Q: The target is a Nudix hydrolase domain-containing protein from unclassified Chloroflexota: MQRMAYRVAGRLPSPLKRLIVRVHEAKFLVGVLGVVTDAEGRVLLFRHTYRPFAPWGLPSGLLKPNESPGDAIVREVREETGLTVEFVDILDVRSAARPRRLDVWLRCRALGGTVTPSPEVEDAAFFEFDSLPPLIVEQERFLRQHRSRLQS

The starting antibody Fv, numbered sequentially along each chain, is: VH: QVQLVQSGAEVKKPGASVKVSCKASGYIFTYSYMNWVRQATGQGLEWMGGMNPKTGATGYAQKFQGRVTMTTNTAISTAYMELSSLRSEDTAVYYCVRGSPGVVSISSGGNPGPWGQGTLVTVSS VL: QSVLTQPPSASGTPGQRVTISCSGSSSNTGRFGASWYQQLPGTAPKLLIYSNNFRPSGVPDRFSGSKSGTSASLAIGGLQSEDEADYYCAARDKKNKLKWVFGGGTRLTVL

Folding the sequences together gives this model.
Amino acid sequence: MQRMAYRVAGRLPSPLKRLIVRVHEAKFLVGVLGVVTDAEGRVLLFRHTYRPFAPWGLPSGLLKPNESPGDAIVREVREETGLTVEFVDILDVRSAARPRRLDVWLRCRALGGTVTPSPEVEDAAFFEFDSLPPLIVEQERFLRQHRSRLQS
Amino acid sequence: QVQLVQSGAEVKKPGASVKVSCKASGYIFTYSYMNWVRQATGQGLEWMGGMNPKTGATGYAQKFQGRVTMTTNTAISTAYMELSSLRSEDTAVYYCVRGSPGVVSISSGGNPGPWGQGTLVTVSS
Amino acid sequence: QSVLTQPPSASGTPGQRVTISCSGSSSNTGRFGASWYQQLPGTAPKLLIYSNNFRPSGVPDRFSGSKSGTSASLAIGGLQSEDEADYYCAARDKKNKLKWVFGGGTRLTVL
């Protein structure tokens, strides 16, 4: 039954094949998270306006069309704080079922700028890895697991 | 506003000890290291040591190892520096300083924490 | 002897640009960012620059920093009479994450 469906799909015009895939396959939002370190090896955290529990967290946002994950984090940090960062490499890719989201975890390096608040981010600061404020469990675990690579 | 308010000036005799306090406000005390730096009259800045209030970990400059003890009381957001076996060369202004070099936060006034106002310790025979 | 090397003095006239150097080693400025402090007479030091070239809010943009290899530099553009002060560079050291090292300080005179 599944093999017959593939045979029929193979004969369709490309626009119709793409529509069939869009209707039948699971869809994920793509999130990006940046582990931004400064020249001292400290990590950048944002204090979010609308997070009553664990208001501090890693820079994050959603990927836009025609944008790489590296460009997304650079844009997000610039928009929210005015800081200039550079993308270094991908640390991990993780998926979640609710909401359906693929998260790309990126290593970044702070280059310069002056921290300026935004409507979503009321504060930003560089923290020592052994003096972090409370974070959500996933971020706290991730930073602990990757600490040696982030401080190299 | 981030503030570091230190205890008042002290006059000590050689061989005595001194304990300087530093009361912090305007930020969460355990989110930053605390450091102690001294400056003799007409001289440069000299790092004495620092600590992590969250973990209690300390690091002392070699010159002061064995004579200095840095502690905190996190319940009252206060750091302490105790220097023993005082000599005349220990006459200086003693500063507490929030964080490692270059800690900055918007909500704490946009700077690595202010330095404390300084505590003059005079050691005279 | 300070761990970081600075010239003991510098001078300039109002409106000029002045630079102050800070020479370190692979264990401090070669590994970590440099920071710069201004100390006005009779006051505690104040941060001007951190992580080589970051400026805290409230610090005028005529103050700037840079680093090449193990040597850091503070630049003060549009020099003003109130810039007359002592300037110190500082850095972390890789031997101990709590450790600071300082320069000997530079006395800036505005002529």
């Amino acid at each position: 039954m599944q093999r017959m469906a593939y045979r029929v799909a193979g004969r369709l015009p490309s626009p119709l094949k793409r529509l069939i895939v869009r209707v039948h396959e699971a869809k994920f939002l793509v999130g990006v998270l940046g582990v931004v370190t400064d020249a001292e090896g400290r990590v950048l955290l944002f204090r979010h306006t609308y997070r009553p529990f664990a208001p501090w967290g890693l820079p994050s946002g959603l990927l836009k069309p025609n944008e790489s994950p590296g460009d997304a984090i650079v844009r997000e940090v610039r928009e929210e704080t005015g800081l200039t960062v550079e993308f270094v490499d991908i640390l991990d890719v993780r998926s979640a079922a609710r909401p359906r989201r693929l998260d790309v975890w990126l290593r970044c390096r702070a280059l310069g700028g002056t921290v300026t608040p935004s409507p979503e981010v009321e504060d930003a600061a560089f923290f020592e890895f052994d003096s972090l404020p409370p974070l959500i469990v996933e971020q706290e675990r991730f930073l602990r697991q990757h600490r040696s690579r982030l401080q190299s | 506003q981030v503030q570091l308010v230190q205890s008042g000036a002290e006059v000590k005799k050689p061989g005595a000890s001194v304990k300087v306090s530093c009361k912090a406000s305007g930020y969460i005390f355990t989110y930053s290291y605390m450091n102690w730096v001294r400056q003799a009259t007409g001289q440069g800045l000299e790092w004495m040591g620092g600590m992590n209030p969250k973990t209690g970990a300390t690091g002392y400059a070699q010159k002061f190892q064995g004579r200095v003890t840095m502690t905190t009381n996190t319940a009252i957001s206060t750091a302490y520096m105790e220097l023993s076996s005082l000599r005349s060369e220990d006459t200086a202004v003693y500063y507490c300083v929030r964080g490692s070099p270059g800690v900055v936060s918007i909500s704490s006034g946009g700077n690595p924490g202010p330095w404390g106002q300084g505590t003059l310790v005079t050691v005279s025979s | 002897q300070s761990v970081l090397t600075q010239p003991p003095s510098a001078s300039g006239t109002p409106g000029q640009r002045v630079t102050i150097s800070c020479s370190g080693s692979s264990s401090n400025t070669g590994r970590f960012g440099a920071s710069w402090y201004q100390q006005l007479p009779g006051t505690a030091p104040k941060l001007l620059i951190y992580s080589n070239n970051f400026r805290p809010s409230g610090v005028p943009d005529r103050f700037s920093g840079s680093k090449s290899g193990t040597s850091a530099s503070l630049a003060i553009g549009g020099l003003q009479s109130e810039d007359e002060a002592d300037y110190y560079c500082a850095a972390r050291d890789k031997k101990n994450k709590l450790k600071w090292v300082f320069g000997g300080g530079t006395r800036l005179t505005v002529l």

A: Every structure and effect on binding described here is computed, not measured.

Q: What happens with heavy Val103 to Arg and light Arg92 to Tyr?

A: Val103 rests against target Arg42, while Arg92 contacts target Glu40 and forms a salt bridge with Glu128. The mutant scores far below the start and cannot be placed reliably. Repulsion from Arg42 or the missing salt bridge could be responsible.

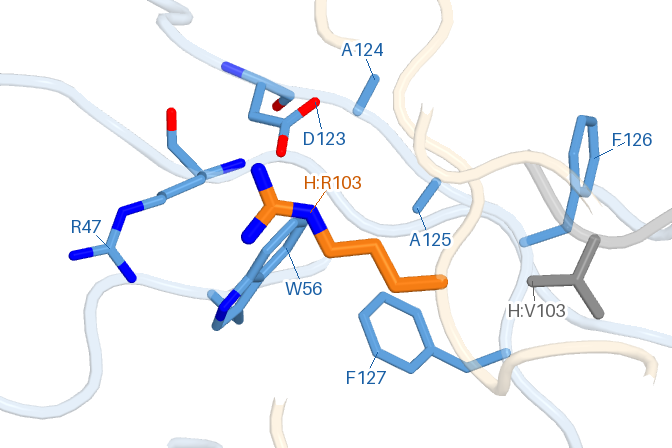
Heavy Val103 to Arg is overlaid on the earlier pose near target Trp56 and Phe127, with the old side chain gray, the new orange and target residues blue. Here and below, any dashes link polar atoms that lie close in one sampled model; the text goes by what most predictions agree on, which may be fewer bonds.

Q: And heavy Gly102 to Leu with heavy Ser105 to Tyr?

A: The Gly102 backbone hydrogen-bonds to target Arg42, and Ser105 to target Asp123. This pair is expected to enhance affinity and becomes the running best. The pose shifts: Leu102 lies against target Glu128, and Tyr105 against target Trp56, Asp123 and Ala125. Heavy Leu102 and Val104 also pair their backbones with target Glu128 and Phe126, respectively. Added packing and strand-like pairing probably help, though neither mutation can be credited alone.

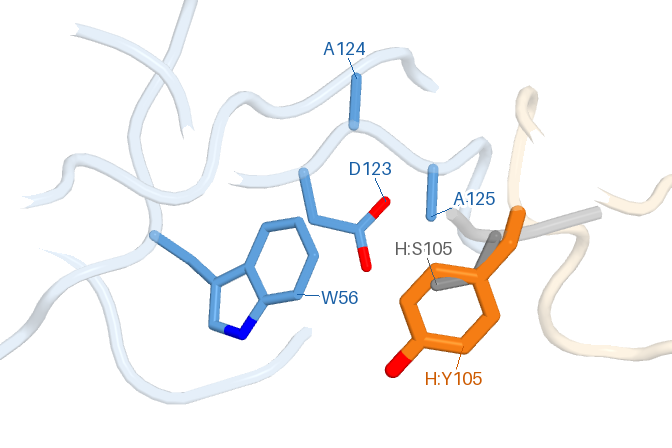
Heavy Ser105 to Tyr is shown with target Trp56, Asp123, Ala124 and Ala125.

Q: What about heavy Tyr33 to Val and light Ser51 to Asn?

A: Tyr33 grazes target Glu128, and Ser51 target Glu40. The result scores far below the running best. Val33 has no lasting contact and Asn51 stays peripheral. Light Lys97 loses its salt bridge to Glu128, which may contribute.

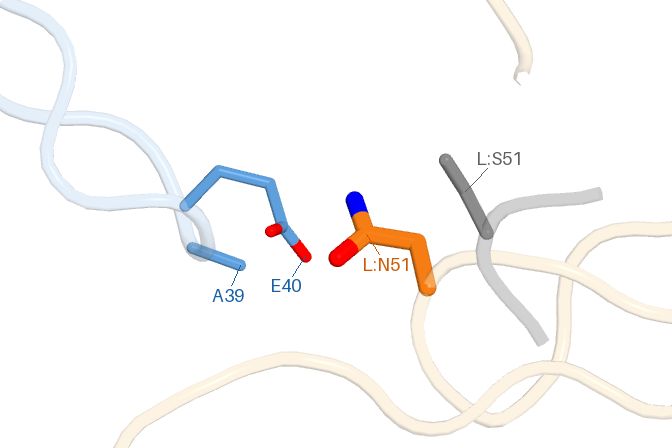
Light Ser51 to Asn appears beside target Ala39 and Glu40.

Q: How do heavy Thr55 to Gly and Pro101 to Val fare?

A: Thr55 brushes target Asp130, and the Pro101 backbone hydrogen-bonds to target Arg42. The mutations are expected to reduce affinity sharply. No dependable pose emerges; perhaps proline's rigidity holds CDR-H3 in shape.

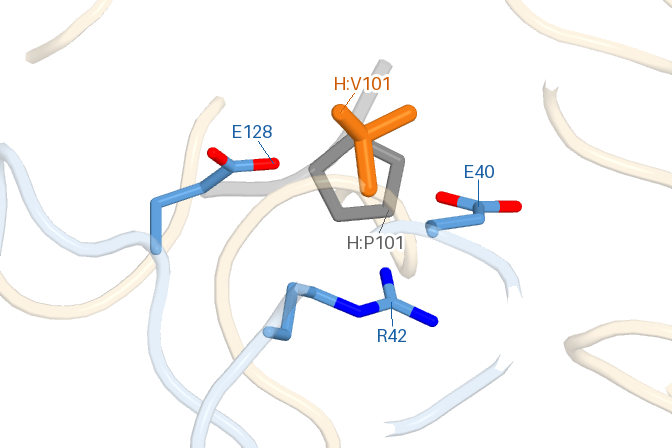
Heavy Pro101 to Val is drawn with target Glu40, Arg42 and Glu128.

Q: And heavy Tyr105 to Leu with light Arg92 to Gly?

A: Tyr105 covers the target's Trp56 patch, and Arg92 forms salt bridges with target Glu40 and Glu128. This mutant scores far below the running best, with its placement uncertain. Removing the aromatic ring, the charge or both is the likely cost.

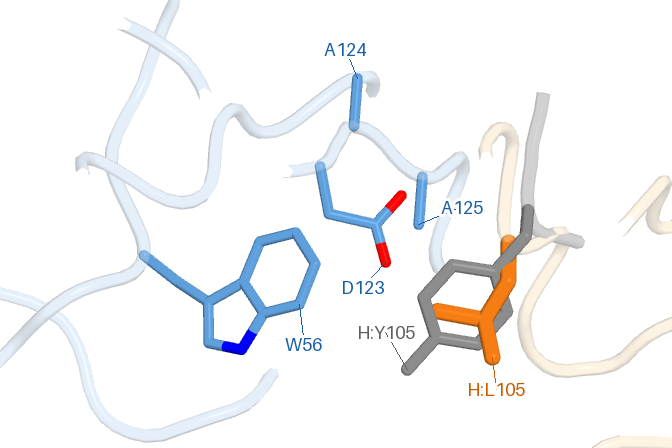
Heavy Tyr105 to Leu appears with target Trp56, Asp123 and Ala125.

Q: What follows from heavy Ile106 to Arg and light Phe54 to Gln?

A: Ile106 nestles among target Thr81, Leu83, Val115, Ala124 and Phe126, while Phe54 has no stable contact. The mutant scores above the running best and replaces it. Arg106 lies against target Thr114, Gln54 remains unengaged, and heavy Tyr105 trades target Trp56 for a backbone bond to Val115. That rearrangement may offset the lost hydrophobic packing, but the two mutations' effects are not separated.

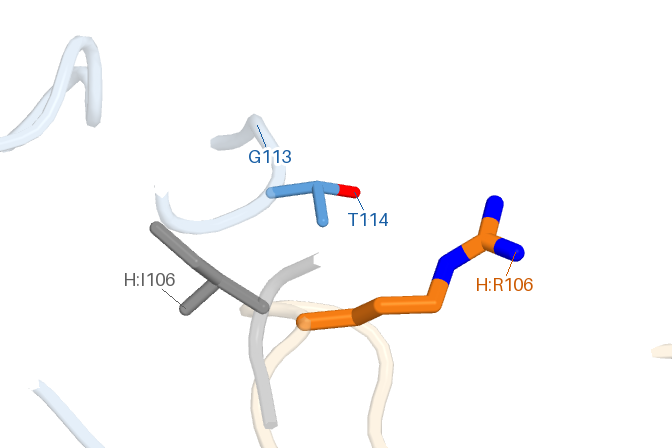
Heavy Ile106 to Arg is shown near target Gly113 and Thr114, with the old binder overlaid on the new pose.

Q: What of heavy Tyr33 to Phe and Ser100 to Gly?

A: Tyr33 now leans on target Glu128, and Ser100 skims target Arg42. The pair is expected to reduce affinity greatly. Both replacements keep those contacts, and light Lys97 loses a hydrogen bond to target Gln151, which hardly explains so large a drop.

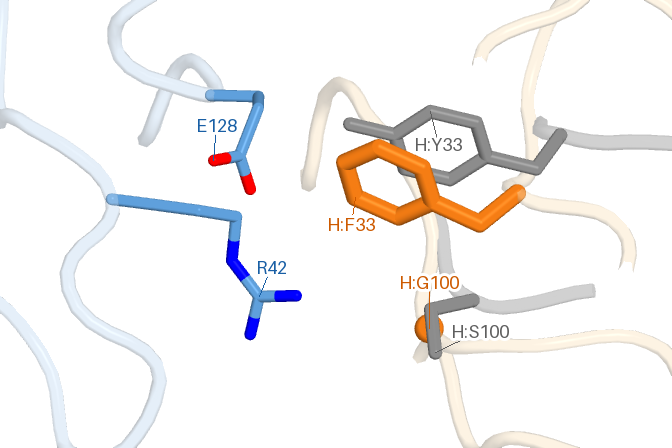
Heavy Tyr33 to Phe and Ser100 to Gly appear with target Arg42 and Glu128.

Q: And heavy Leu102 to His with Tyr105 to Trp?

A: Leu102 contacts target Glu128; Tyr105 meets target Val115, Ala124 and Ala125. This scores below the running best. His102 adds a hydrogen bond to target Ser131, and Trp105 one to target Asp123, but heavy Val104 and Arg106 lose packing. The new rings may unsettle their neighbours.

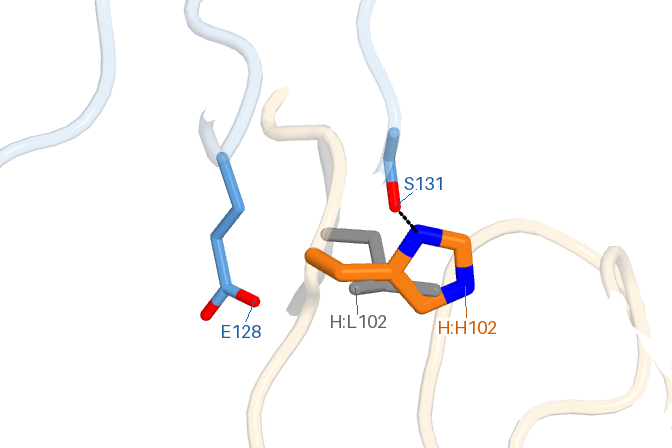
Heavy Leu102 to His is drawn beside target Glu128 and Ser131.

Q: How about heavy Tyr33 to Ser and Arg106 to Gly?

A: They rest on target Glu128 and Thr114, respectively. Shrinking both is expected to reduce affinity substantially. Ser33 loses steady contact and Gly106 only grazes the surface, so lost packing is a plausible cause.

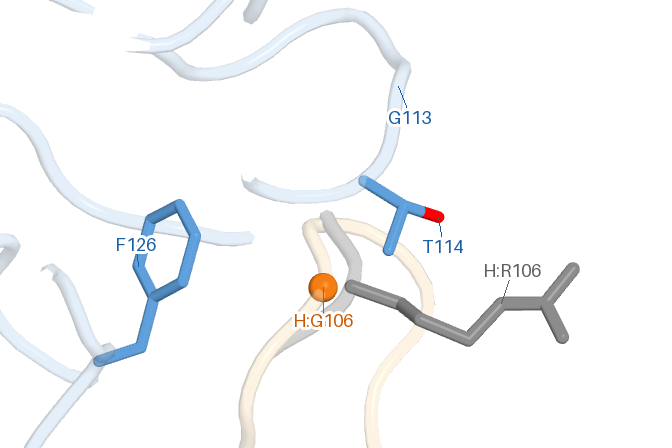
Heavy Arg106 to Gly appears with target Gly113, Thr114 and Phe126.

Q: What do heavy Gly109 to Ala and light Arg92 to Lys do?

A: Gly109 lightly touches target Arg42, and Arg92 bridges target Glu40 and Glu128. The mutant scores below the running best. Lys92 keeps both salt bridges, while Ala109 has no steady partner. Heavy Tyr33, Val104 and Tyr105 lose contacts, suggesting a poorer fit despite the conserved charge.

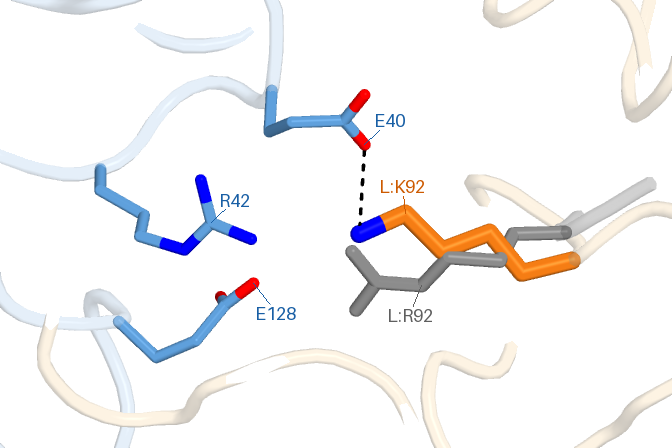
Light Arg92 to Lys is shown with target Glu40, Arg42 and Glu128.

Q: And heavy Val104 to Ala with Gly109 to Leu?

A: Val104 presses against target Arg42 and Phe126, and Gly109 brushes Arg42. Together these mutations score far below the running best. Ala104 keeps the backbone bond to Phe126 but loses the packing, which Leu109's new contacts with target Ala39 and Glu40 apparently cannot replace.

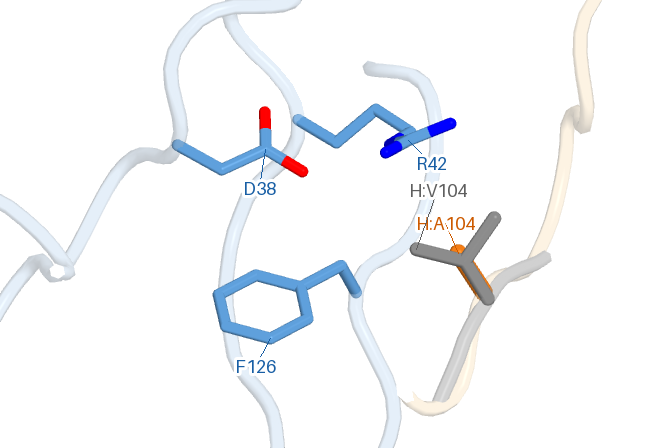
Heavy Val104 to Ala appears near target Asp38, Arg42 and Phe126.

Q: What about heavy Pro101 to Glu and light Lys97 to Asn?

A: Pro101's backbone bonds to target Arg42, while Lys97 engages target Glu128 and Gln151. This combination is expected to reduce affinity steeply and yields no trustworthy pose. A looser loop or the missing positive charge might explain it.

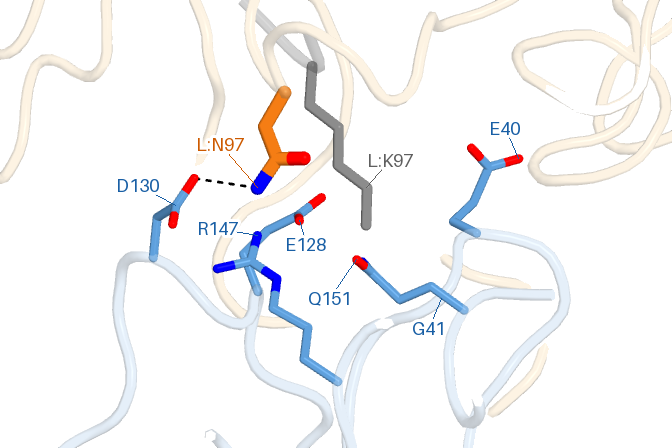
Light Lys97 to Asn is drawn with target Glu128, Asp130 and Gln151.

Q: How do heavy Ile28 to Thr and Arg106 to Ile fare?

A: Ile28 has no persistent contact, and Arg106 touches target Thr114. Scoring above the running best, this mutant takes its place. Thr28 stays unengaged, Ile106 regains its hydrophobic patch and a backbone bond to target Ala124, and heavy Tyr105 returns to target Trp56. Burial may help, but both directions of the swap at 106 accompany gains, so the partner mutations may matter in ways the contacts do not explain.

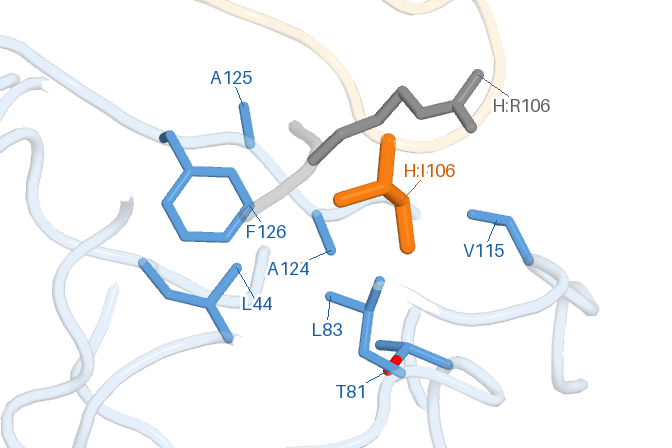
Heavy Arg106 to Ile is shown among target Leu83, Val115, Ala124 and Phe126, with the old binder overlaid on the new pose.

Q: And heavy Gly99 to Arg with Val103 to Tyr?

A: Gly99 lacks a steady contact, and Val103 sits against target Phe127. The mutant scores far below the running best. Its pose is unresolved; the bulkier side chains may crowd the loop.

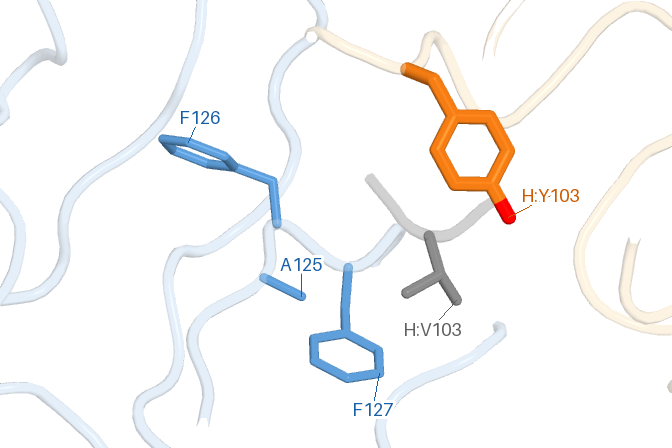
Heavy Val103 to Tyr is overlaid on the earlier pose beside target Ala125, Phe126 and Phe127.

Q: Which design is best overall?

A: It carries heavy Ile28 to Thr, Gly102 to Leu and Ser105 to Tyr, plus light Phe54 to Gln. It scores far above the start, with a confidently predicted interface: VH: QVQLVQSGAEVKKPGASVKVSCKASGYTFTYSYMNWVRQATGQGLEWMGGMNPKTGATGYAQKFQGRVTMTTNTAISTAYMELSSLRSEDTAVYYCVRGSPLVVYISSGGNPGPWGQGTLVTVSS VL: QSVLTQPPSASGTPGQRVTISCSGSSSNTGRFGASWYQQLPGTAPKLLIYSNNQRPSGVPDRFSGSKSGTSASLAIGGLQSEDEADYYCAARDKKNKLKWVFGGGTRLTVL

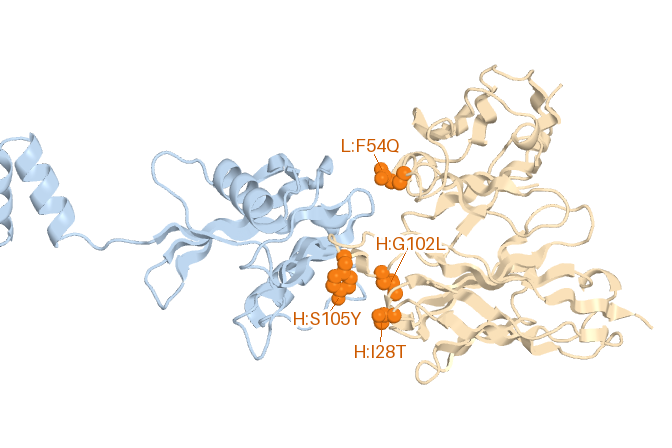
The final complex shows the target pale blue, the binder pale orange and the changed side chains as orange spheres.

Q: What does this target want from a binder?

A: The predictions favor a CDR-H3 whose backbone pairs with target Ala124, Phe126 and Glu128. Along it, heavy Pro101 probably supplies shape, Leu102, Val103 and Val104 provide aliphatic packing, Tyr105 offers a ring to target Trp56, and Ile106 covers the hydrophobic patch, though Arg is tolerated there. They also favor positive light Arg92 and Lys97 facing the target's acidic Glu40 and Glu128 region.

Since mutations come in pairs, the warnings are tentative: avoid replacing heavy Tyr33, heavy Pro101 or light Arg92, enlarging heavy Val103, or trimming heavy positions 104 and 106.